# Fitting a minibinder to a staphylococcal serine protease

The binder covers a patch on an S1C family serine protease from Staphylococcus. There, a short helix exposes tyrosine and leucine side chains, while neighboring strands and loops contribute an isoleucine and acidic groups.

Target sequence: MLAEELEKKGEIQYPNTGIGIKNVSDLLPYERNLLKVPEDVQNGIVVEKLKENGLGKKSGLKIGDVVVELDSKSIQNNLQYRQIIFNHRQDLKTLSAKIYREGKSQEIKIKLK

Starting binder, 86 residues: MSKEKEELVNFLMGIASKYFSPSILERLNKLLKILVPLADKEIMKRLKEEFKEIEENGNLNDEEKKEKLMAVVFEVKEELERRQKN

Modelled complex:
């Protein structure tokens, strides 16, 4: 709540990655099946939106990707994901992410600038 | 894929888009593009009629509609897979 309010006022700047996300923990059983989320993956985020010319799409992300690690930290939810992105907004050009796509893990470097 | 089958996929996705999230719609679209080409006219009619009936059912909330729509898709998927293993 407070962080969102400060974002609207322009006092807190997040990298504009053009990535919309949803919590893995919010997925229903059939959704987990369709996205091929591994049974042992309980937490993380799902890529729901990618701006056409945004950094997320340029980084090689696709809608339906399941991000389970970012900056070598296991991701629990969308808030933690945003905090990790925010914490590196000025000191890193990319962040390493571990994702699952079609049930197969891979590494993606998410562009922050 | 035939024009008739393309129109069915678009019809089904038009209904599904009212209820499912973008990540699920992406996966569902890919699944239907695999399943519908394998469907005969009876299965095509079943998909169209059941999707429409669920959408128009005023006694179902959105979560119940999502569940029933997906159940129809998986039932058709299982039927078509059985036919291919003969």
């Amino acid at each position: 709540m407070l962080a969102e309010e400060l974002e609207k006022k322009g006092e807190i700047q997040y990298p504009n990655t053009g990535i919309g996300i949803k919590n893995v923990s919010d997925l229903l059983p059939y959704e987990r099946n369709l996205l091929k989320v591994p049974e042992d993956v309980q937490n993380g985020i799902v890529v729901e939106k990618l701006k056409e010319n945004g950094l997320g799409k340029k980084s090689g992300l696709k809608i339906g990707d399941v991000v389970v690690e970012l900056d070598s930290k296991s991701i629990q939810n969308n808030l933690q994901y945003r905090q990790i992105i925010f914490n590196h907004r000025q000191d890193l050009k990319t962040l390493s992410a571990k994702i699952y796509r079609e049930g197969k893990s891979q590494e993606i470097k998410i562009k922050l600038k | 894929m035939s024009k008739e089958k393309e129109e069915l996929v678009n019809f089904l996705m038009g209904i599904a888009s009212k209820y499912f999230s973008p990540s699920i719609l992406e996966r569902l679209n890919k699944l239907l593009k695999i399943l519908v080409p394998l469907a005969d006219k009876e299965i095509m009619k079943r998909l169209k009629e059941e999707f429409k009936e669920i959408e128009e059912n005023g006694n179902l909330n959105d979560e119940e509609k999502k569940e029933k729509l997906m159940a129809v898709v998986f039932e058709v998927k299982e039927e078509l897979e059985r036919r291919q293993k003969n």

All structures and binding effects described here are inferred by computation, and none has been measured.

At the start, the binder's helix 2 reaches target Glu31, Leu34, Leu35, Glu48 and Glu102, and its helix 4 rests against target Tyr30 and Leu34. Each mutant is compared with its parent, the best design so far. Residues belong to the binder unless labeled as the target's.

## 1. Phe20→Leu/Ser21→Ala

Phe20→Leu/Ser21→Ala ranks about level with the parent, which stays. In the loop before helix 2, Leu20 only grazes target Tyr30, where the phenylalanine ring packed. Met70 also loses target Leu34, yet the ranking shows no net cost.

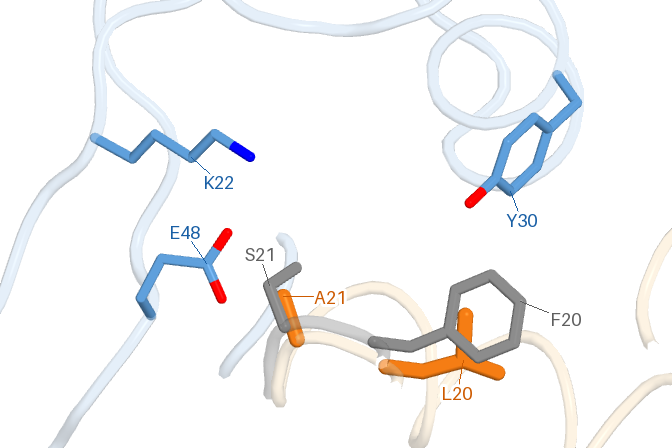
Phe20→Leu/Ser21→Ala near target Lys22, Tyr30 and Glu48, with old side chains gray, new ones orange and target residues blue. These views use one predicted model apiece and draw its polar contacts as dashes; the discussion ignores those that don't recur across predictions.

## 2. Ser23→Val/Arg83→Lys

Ser23→Val/Arg83→Lys leaves the ranking essentially unchanged and is not kept. Valine gives up serine's hydrogen bonds to target Glu48 and leans on target Ile63, while position 83 stays off the interface. New contacts, including a hydrogen bond from Arg27 to the backbone of target Ile63, may offset the loss.

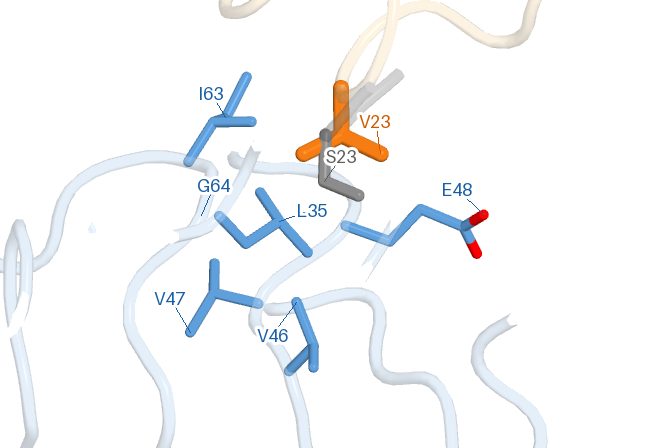
Ser23→Val among target Leu35, Glu48 and Ile63.

## 3. Ser21→Gly/Lys30→Asn

Ser21→Gly/Lys30→Asn ranks far higher and becomes the parent. Position 30 loses its salt bridge to target Glu102, and Phe20 its packing on target Tyr30. However, Arg27 gains a hydrogen bond to the backbone of target Ile63, and Glu63 and Lys66 settle against target Leu28. A flexible loop glycine may let both helices seat better, although neither substitution is tested alone.

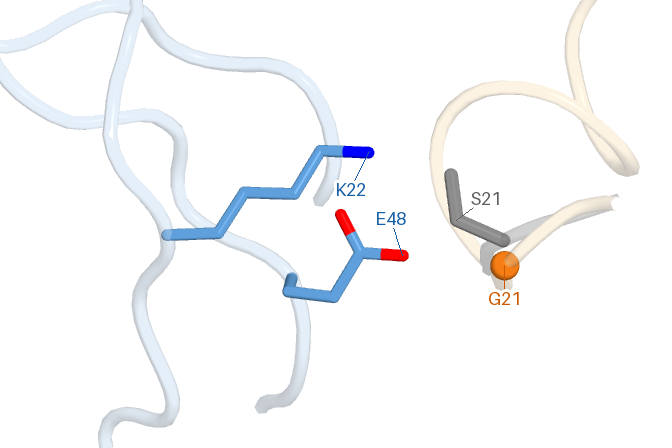
Ser21→Gly near target Lys22 and Glu48.

## 4. Leu31→Phe/Lys66→Glu

The predicted effect of Leu31→Phe/Lys66→Glu is strongly negative, and no reliable binding mode emerges. In the parent, Lys66 on helix 4 lies against target Leu28 and forms a salt bridge with target Glu31, which a glutamate would probably repel. Extra bulk at position 31, beside target Leu34, may also contribute.

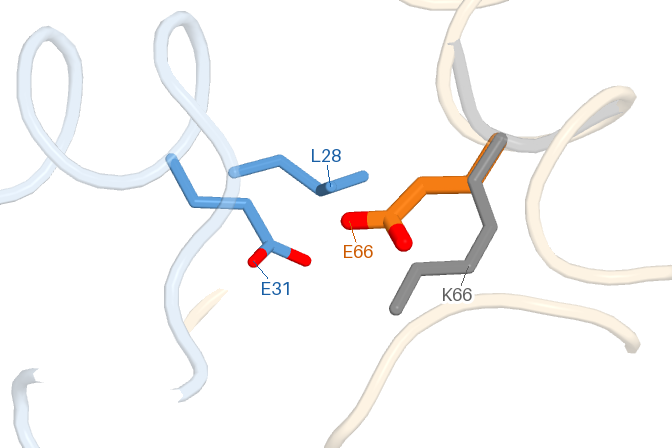
Lys66→Glu overlaid on the parent's pose, with target Leu28 and Glu31.

## 5. Phe20→Tyr/Ala71→Asn

With Phe20→Tyr/Ala71→Asn, the ranking hardly moves and the parent stays. Tyr20 makes fuller contact with target Glu31, while Asn71 only brushes target Tyr30, where alanine sat closely. Glu63 also loses its packing on target Leu28, so gains and losses may cancel.

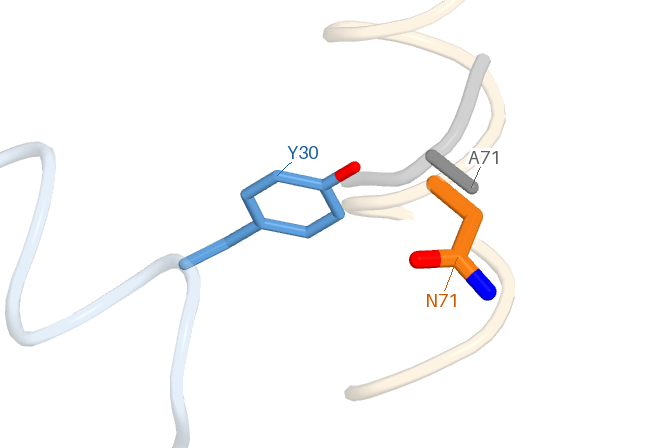
Ala71→Asn beside target Tyr30.

## 6. Arg27→Ile/Glu67→Met/Ala71→Ile

Arg27→Ile/Glu67→Met/Ala71→Ile ranks far worse and cannot be placed with confidence. The parent's Arg27 lies along target Leu34 and Leu35, hydrogen-bonds to the backbone of target Ile63 and pairs with target Glu102. Isoleucine cannot supply those polar contacts, a plausible cause, though the other substitutions could also disturb packing near target Tyr30.

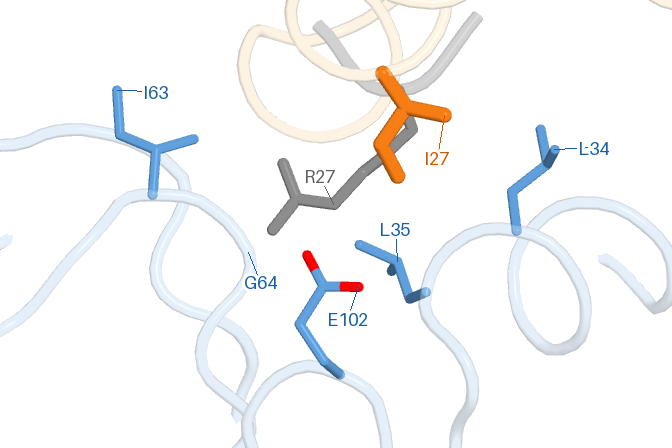
Arg27→Ile with target Leu34, Leu35, Ile63 and Glu102.

## 7. Gly21→Pro/Ala71→Met

Gly21→Pro/Ala71→Met ranks much lower, leaving the complex uncertain. Gly21 scarcely meets target Glu48, so proline may act mainly by restricting the loop's shape. Methionine may also be too long for alanine's place against target Tyr30.

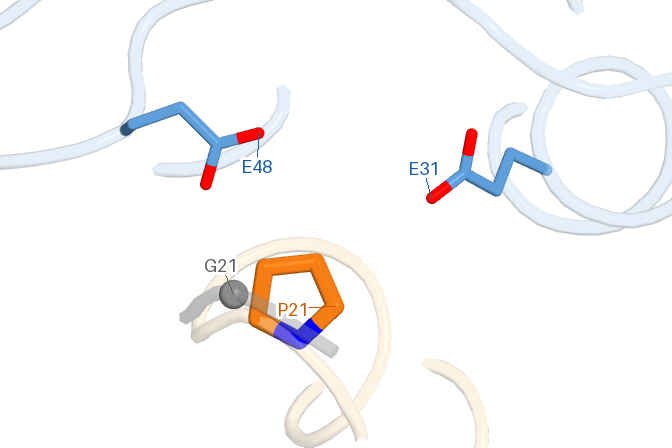
Gly21→Pro near target Glu31 and Glu48.

## 8. Ser23→Glu/Ile24→Val/Glu67→Asn

For Ser23→Glu/Ile24→Val/Glu67→Asn, the predicted effect is large and negative, with no dependable pose. Glu23 would put a negative charge beside target Glu48, serine's former hydrogen-bond partner. Valine shortens a side chain that packed against target Glu31 and Leu35. Either could hurt, whereas Glu67 has only marginal contacts to lose.

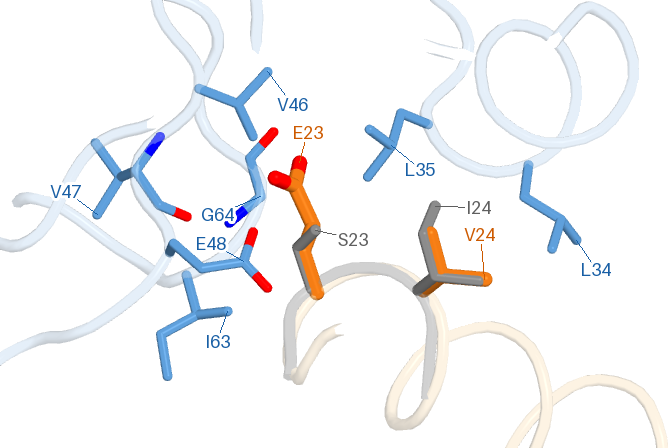
Ser23→Glu/Ile24→Val overlaid on the parent's pose, with target Leu34, Leu35, Glu48 and Ile63.

## 9. Lys52→Ile/Glu63→Pro/Val72→Ala

Lys52→Ile/Glu63→Pro/Val72→Ala ranks better, and all three substitutions carry forward. Positions 52 and 72, on helices 3 and 4, make no lasting target contact. Pro63 touches target Leu28 less than glutamate did, while Glu67 now rests on target Tyr30. These contacts do not clearly explain the gain.

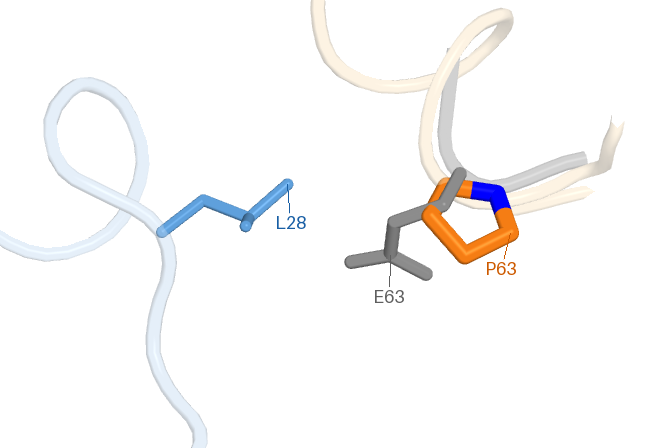
Glu63→Pro beside target Leu28.

## 10. Gly21→Ser/Ile34→Asn

Gly21→Ser/Ile34→Asn ranks lower than its parent. Ser21 only skims the target, and position 34 stays clear of it. Although Phe20, Ile24 and Arg27 gain contacts, Lys66 loses target Leu28 and Glu31, and Ala71 loses target Tyr30. This fits the idea that glycine helps seat helix 4, but Asn34 could instead unsettle the binder's own fold.

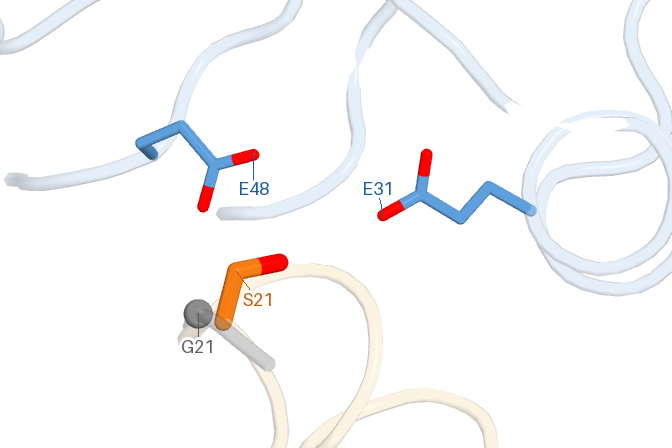
Gly21→Ser near target Glu31 and Glu48.

## 11. Ser23→Val/Glu55→Asp/Val76→Ala

Ser23→Val/Glu55→Asp/Val76→Ala ranks far lower and yields no trustworthy complex. Only Ser23 had steady target contacts, its hydrogen bonds to target Glu48. Since valine is tolerated there in mutant 2, either this parent depends more on those bonds or the other substitutions harm the binder's structure.

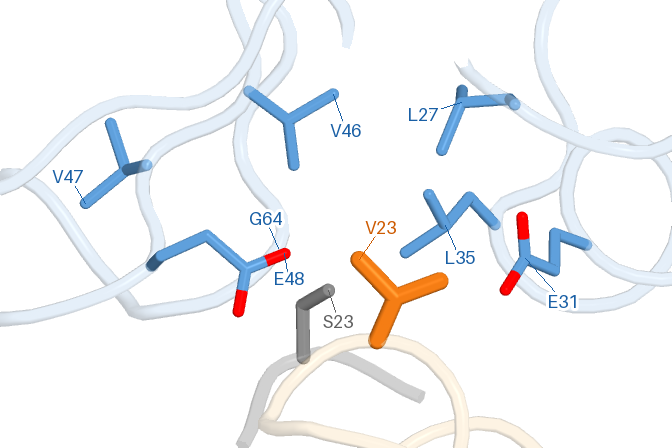
Ser23→Val overlaid on the parent's pose, with target Leu35, Val46, Val47 and Glu48.

## 12. Phe20→Lys/Glu26→Tyr/Phe74→Tyr

A strongly negative predicted effect follows Phe20→Lys/Glu26→Tyr/Phe74→Tyr, and the binder's placement is unresolved. Phe74 nestles among target Tyr30, Asn33 and Leu34, where an added hydroxyl may fit poorly. The mutant also replaces Phe20's ring against target Glu31 and adds bulk near target Ile63, so the cause remains open.

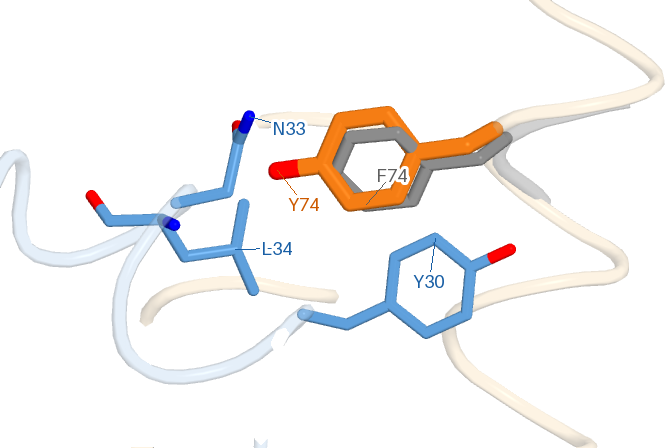
Phe74→Tyr overlaid on the parent's pose, with target Tyr30, Asn33 and Leu34.

## 13. Ile24→Met/Phe74→Tyr

Ile24→Met/Phe74→Tyr ranks much worse, again without a convincing pose. Tyr74 recurs, which adds to suspicion of its hydroxyl. However, flexible methionine may also fail to reproduce the fit of branched Ile24 against target Glu31 and Leu35.

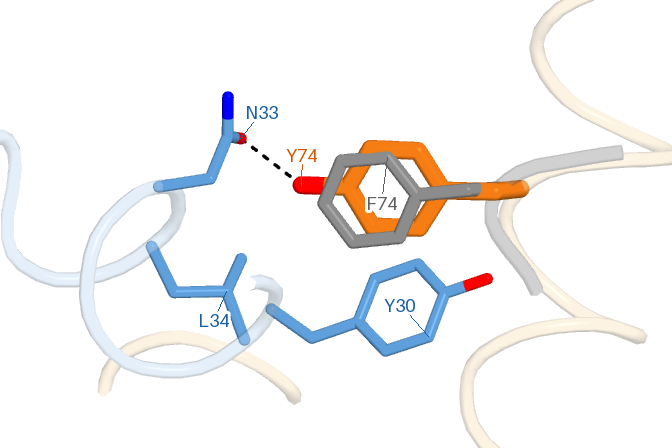
Phe74→Tyr among target Tyr30, Asn33 and Leu34.

## 14. Ile24→Lys/Ala71→Trp

Ile24→Lys/Ala71→Trp ranks far below the parent, and no clear binding mode appears. Lysine would bring a charge against nonpolar target Leu35, even with acidic target Glu31 nearby. Tryptophan probably needs more room than alanine's place beside target Tyr30 offers.

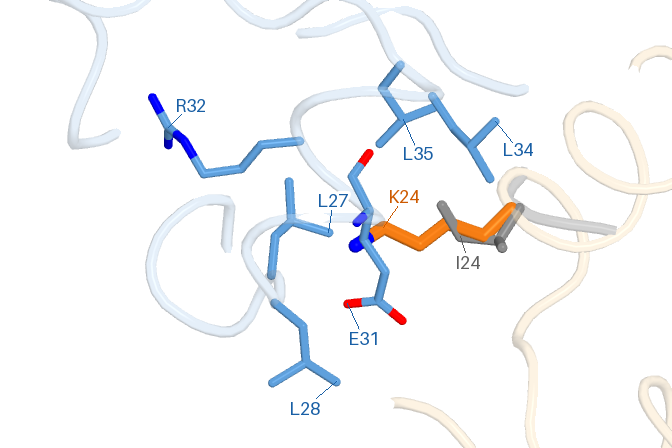
Ile24→Lys overlaid on the parent's pose, with target Glu31, Leu34 and Leu35.

## 15. Asn29→Lys/Pro63→Ala/Met70→Leu

The predicted effect of Asn29→Lys/Pro63→Ala/Met70→Leu is strongly positive, making it the new parent. Leu70 packs against target Tyr30 and Glu31, where methionine met target Tyr30 and Leu34. Position 29 stays off the interface, position 63 still grazes target Leu28, and Glu67 loosens from target Tyr30. Leucine may fit more snugly and alanine may suit helix 4, but their contributions cannot be separated from that of Lys29.

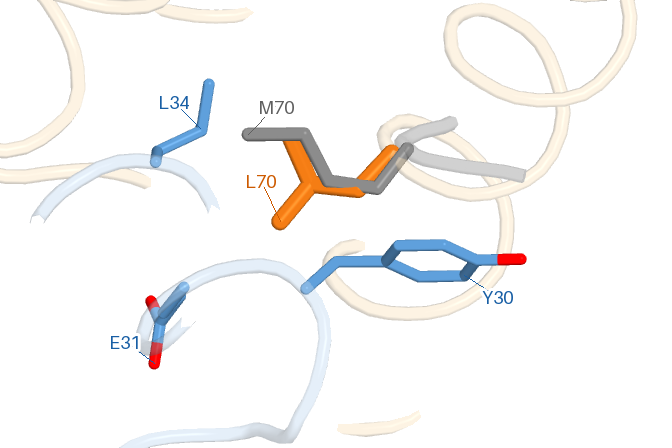
Met70→Leu with target Tyr30, Glu31 and Leu34.

## 16. Ile24→Leu/Leu31→Glu/Glu67→Thr

Ile24→Leu/Leu31→Glu/Glu67→Thr ranks far worse and has no reliable placement. The parent's Ile24 fits against target Glu31, Leu34 and Leu35, and leucine's different branching may spoil that fit. Position 31 also gains a charge near target Leu34, while threonine may weaken helix 4.

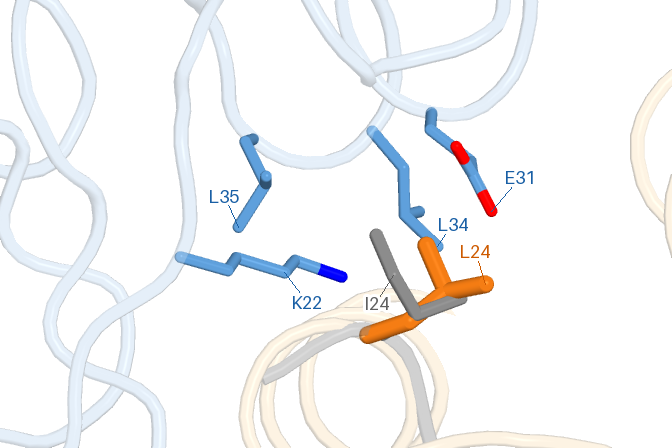
Ile24→Leu among target Lys22, Glu31, Leu34 and Leu35.

## What the target wants from a binder

Mutant 15 is the best design overall and ranks far higher than the start. It carries Ser21→Gly/Asn29→Lys/Lys30→Asn/Lys52→Ile/Glu63→Ala/Met70→Leu/Val72→Ala.

Final sequence: MSKEKEELVNFLMGIASKYFGPSILERLKNLLKILVPLADKEIMKRLKEEFIEIEENGNLNDAEKKEKLLAAVFEVKEELERRQKN

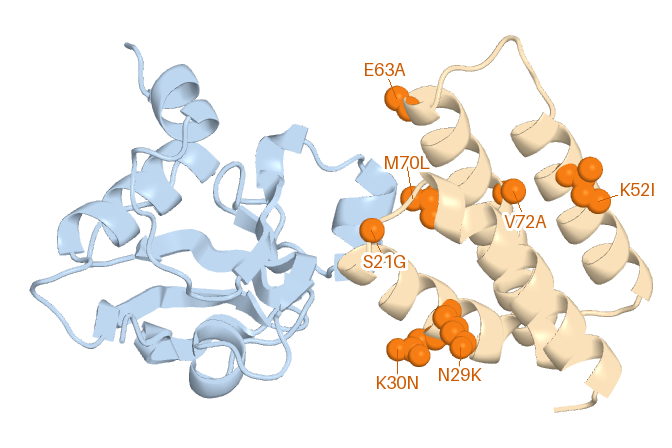
The final complex, with the target pale blue, the binder pale orange and side chains that differ from the start as orange spheres.

The predictions favor a nonpolar center against the target helix bearing Tyr30, Leu34 and Leu35. The binder supplies it with branched Ile24 and Leu70, small Ala71 and aromatic Phe74. Around this center, Ser23 hydrogen-bonds to target Glu48, while positively charged Arg27 and Lys66 pair with target Glu102 and Glu31, respectively. Pro22 rests on target Ile63, and Gly21 may help the helices settle.

Because the substitutions come in groups, the warnings are tentative. The predictions favor keeping Ile24 and Arg27, and avoiding acidic side chains at positions 23 and 66, proline at 21, large nonpolar groups at 71 and tyrosine at 74.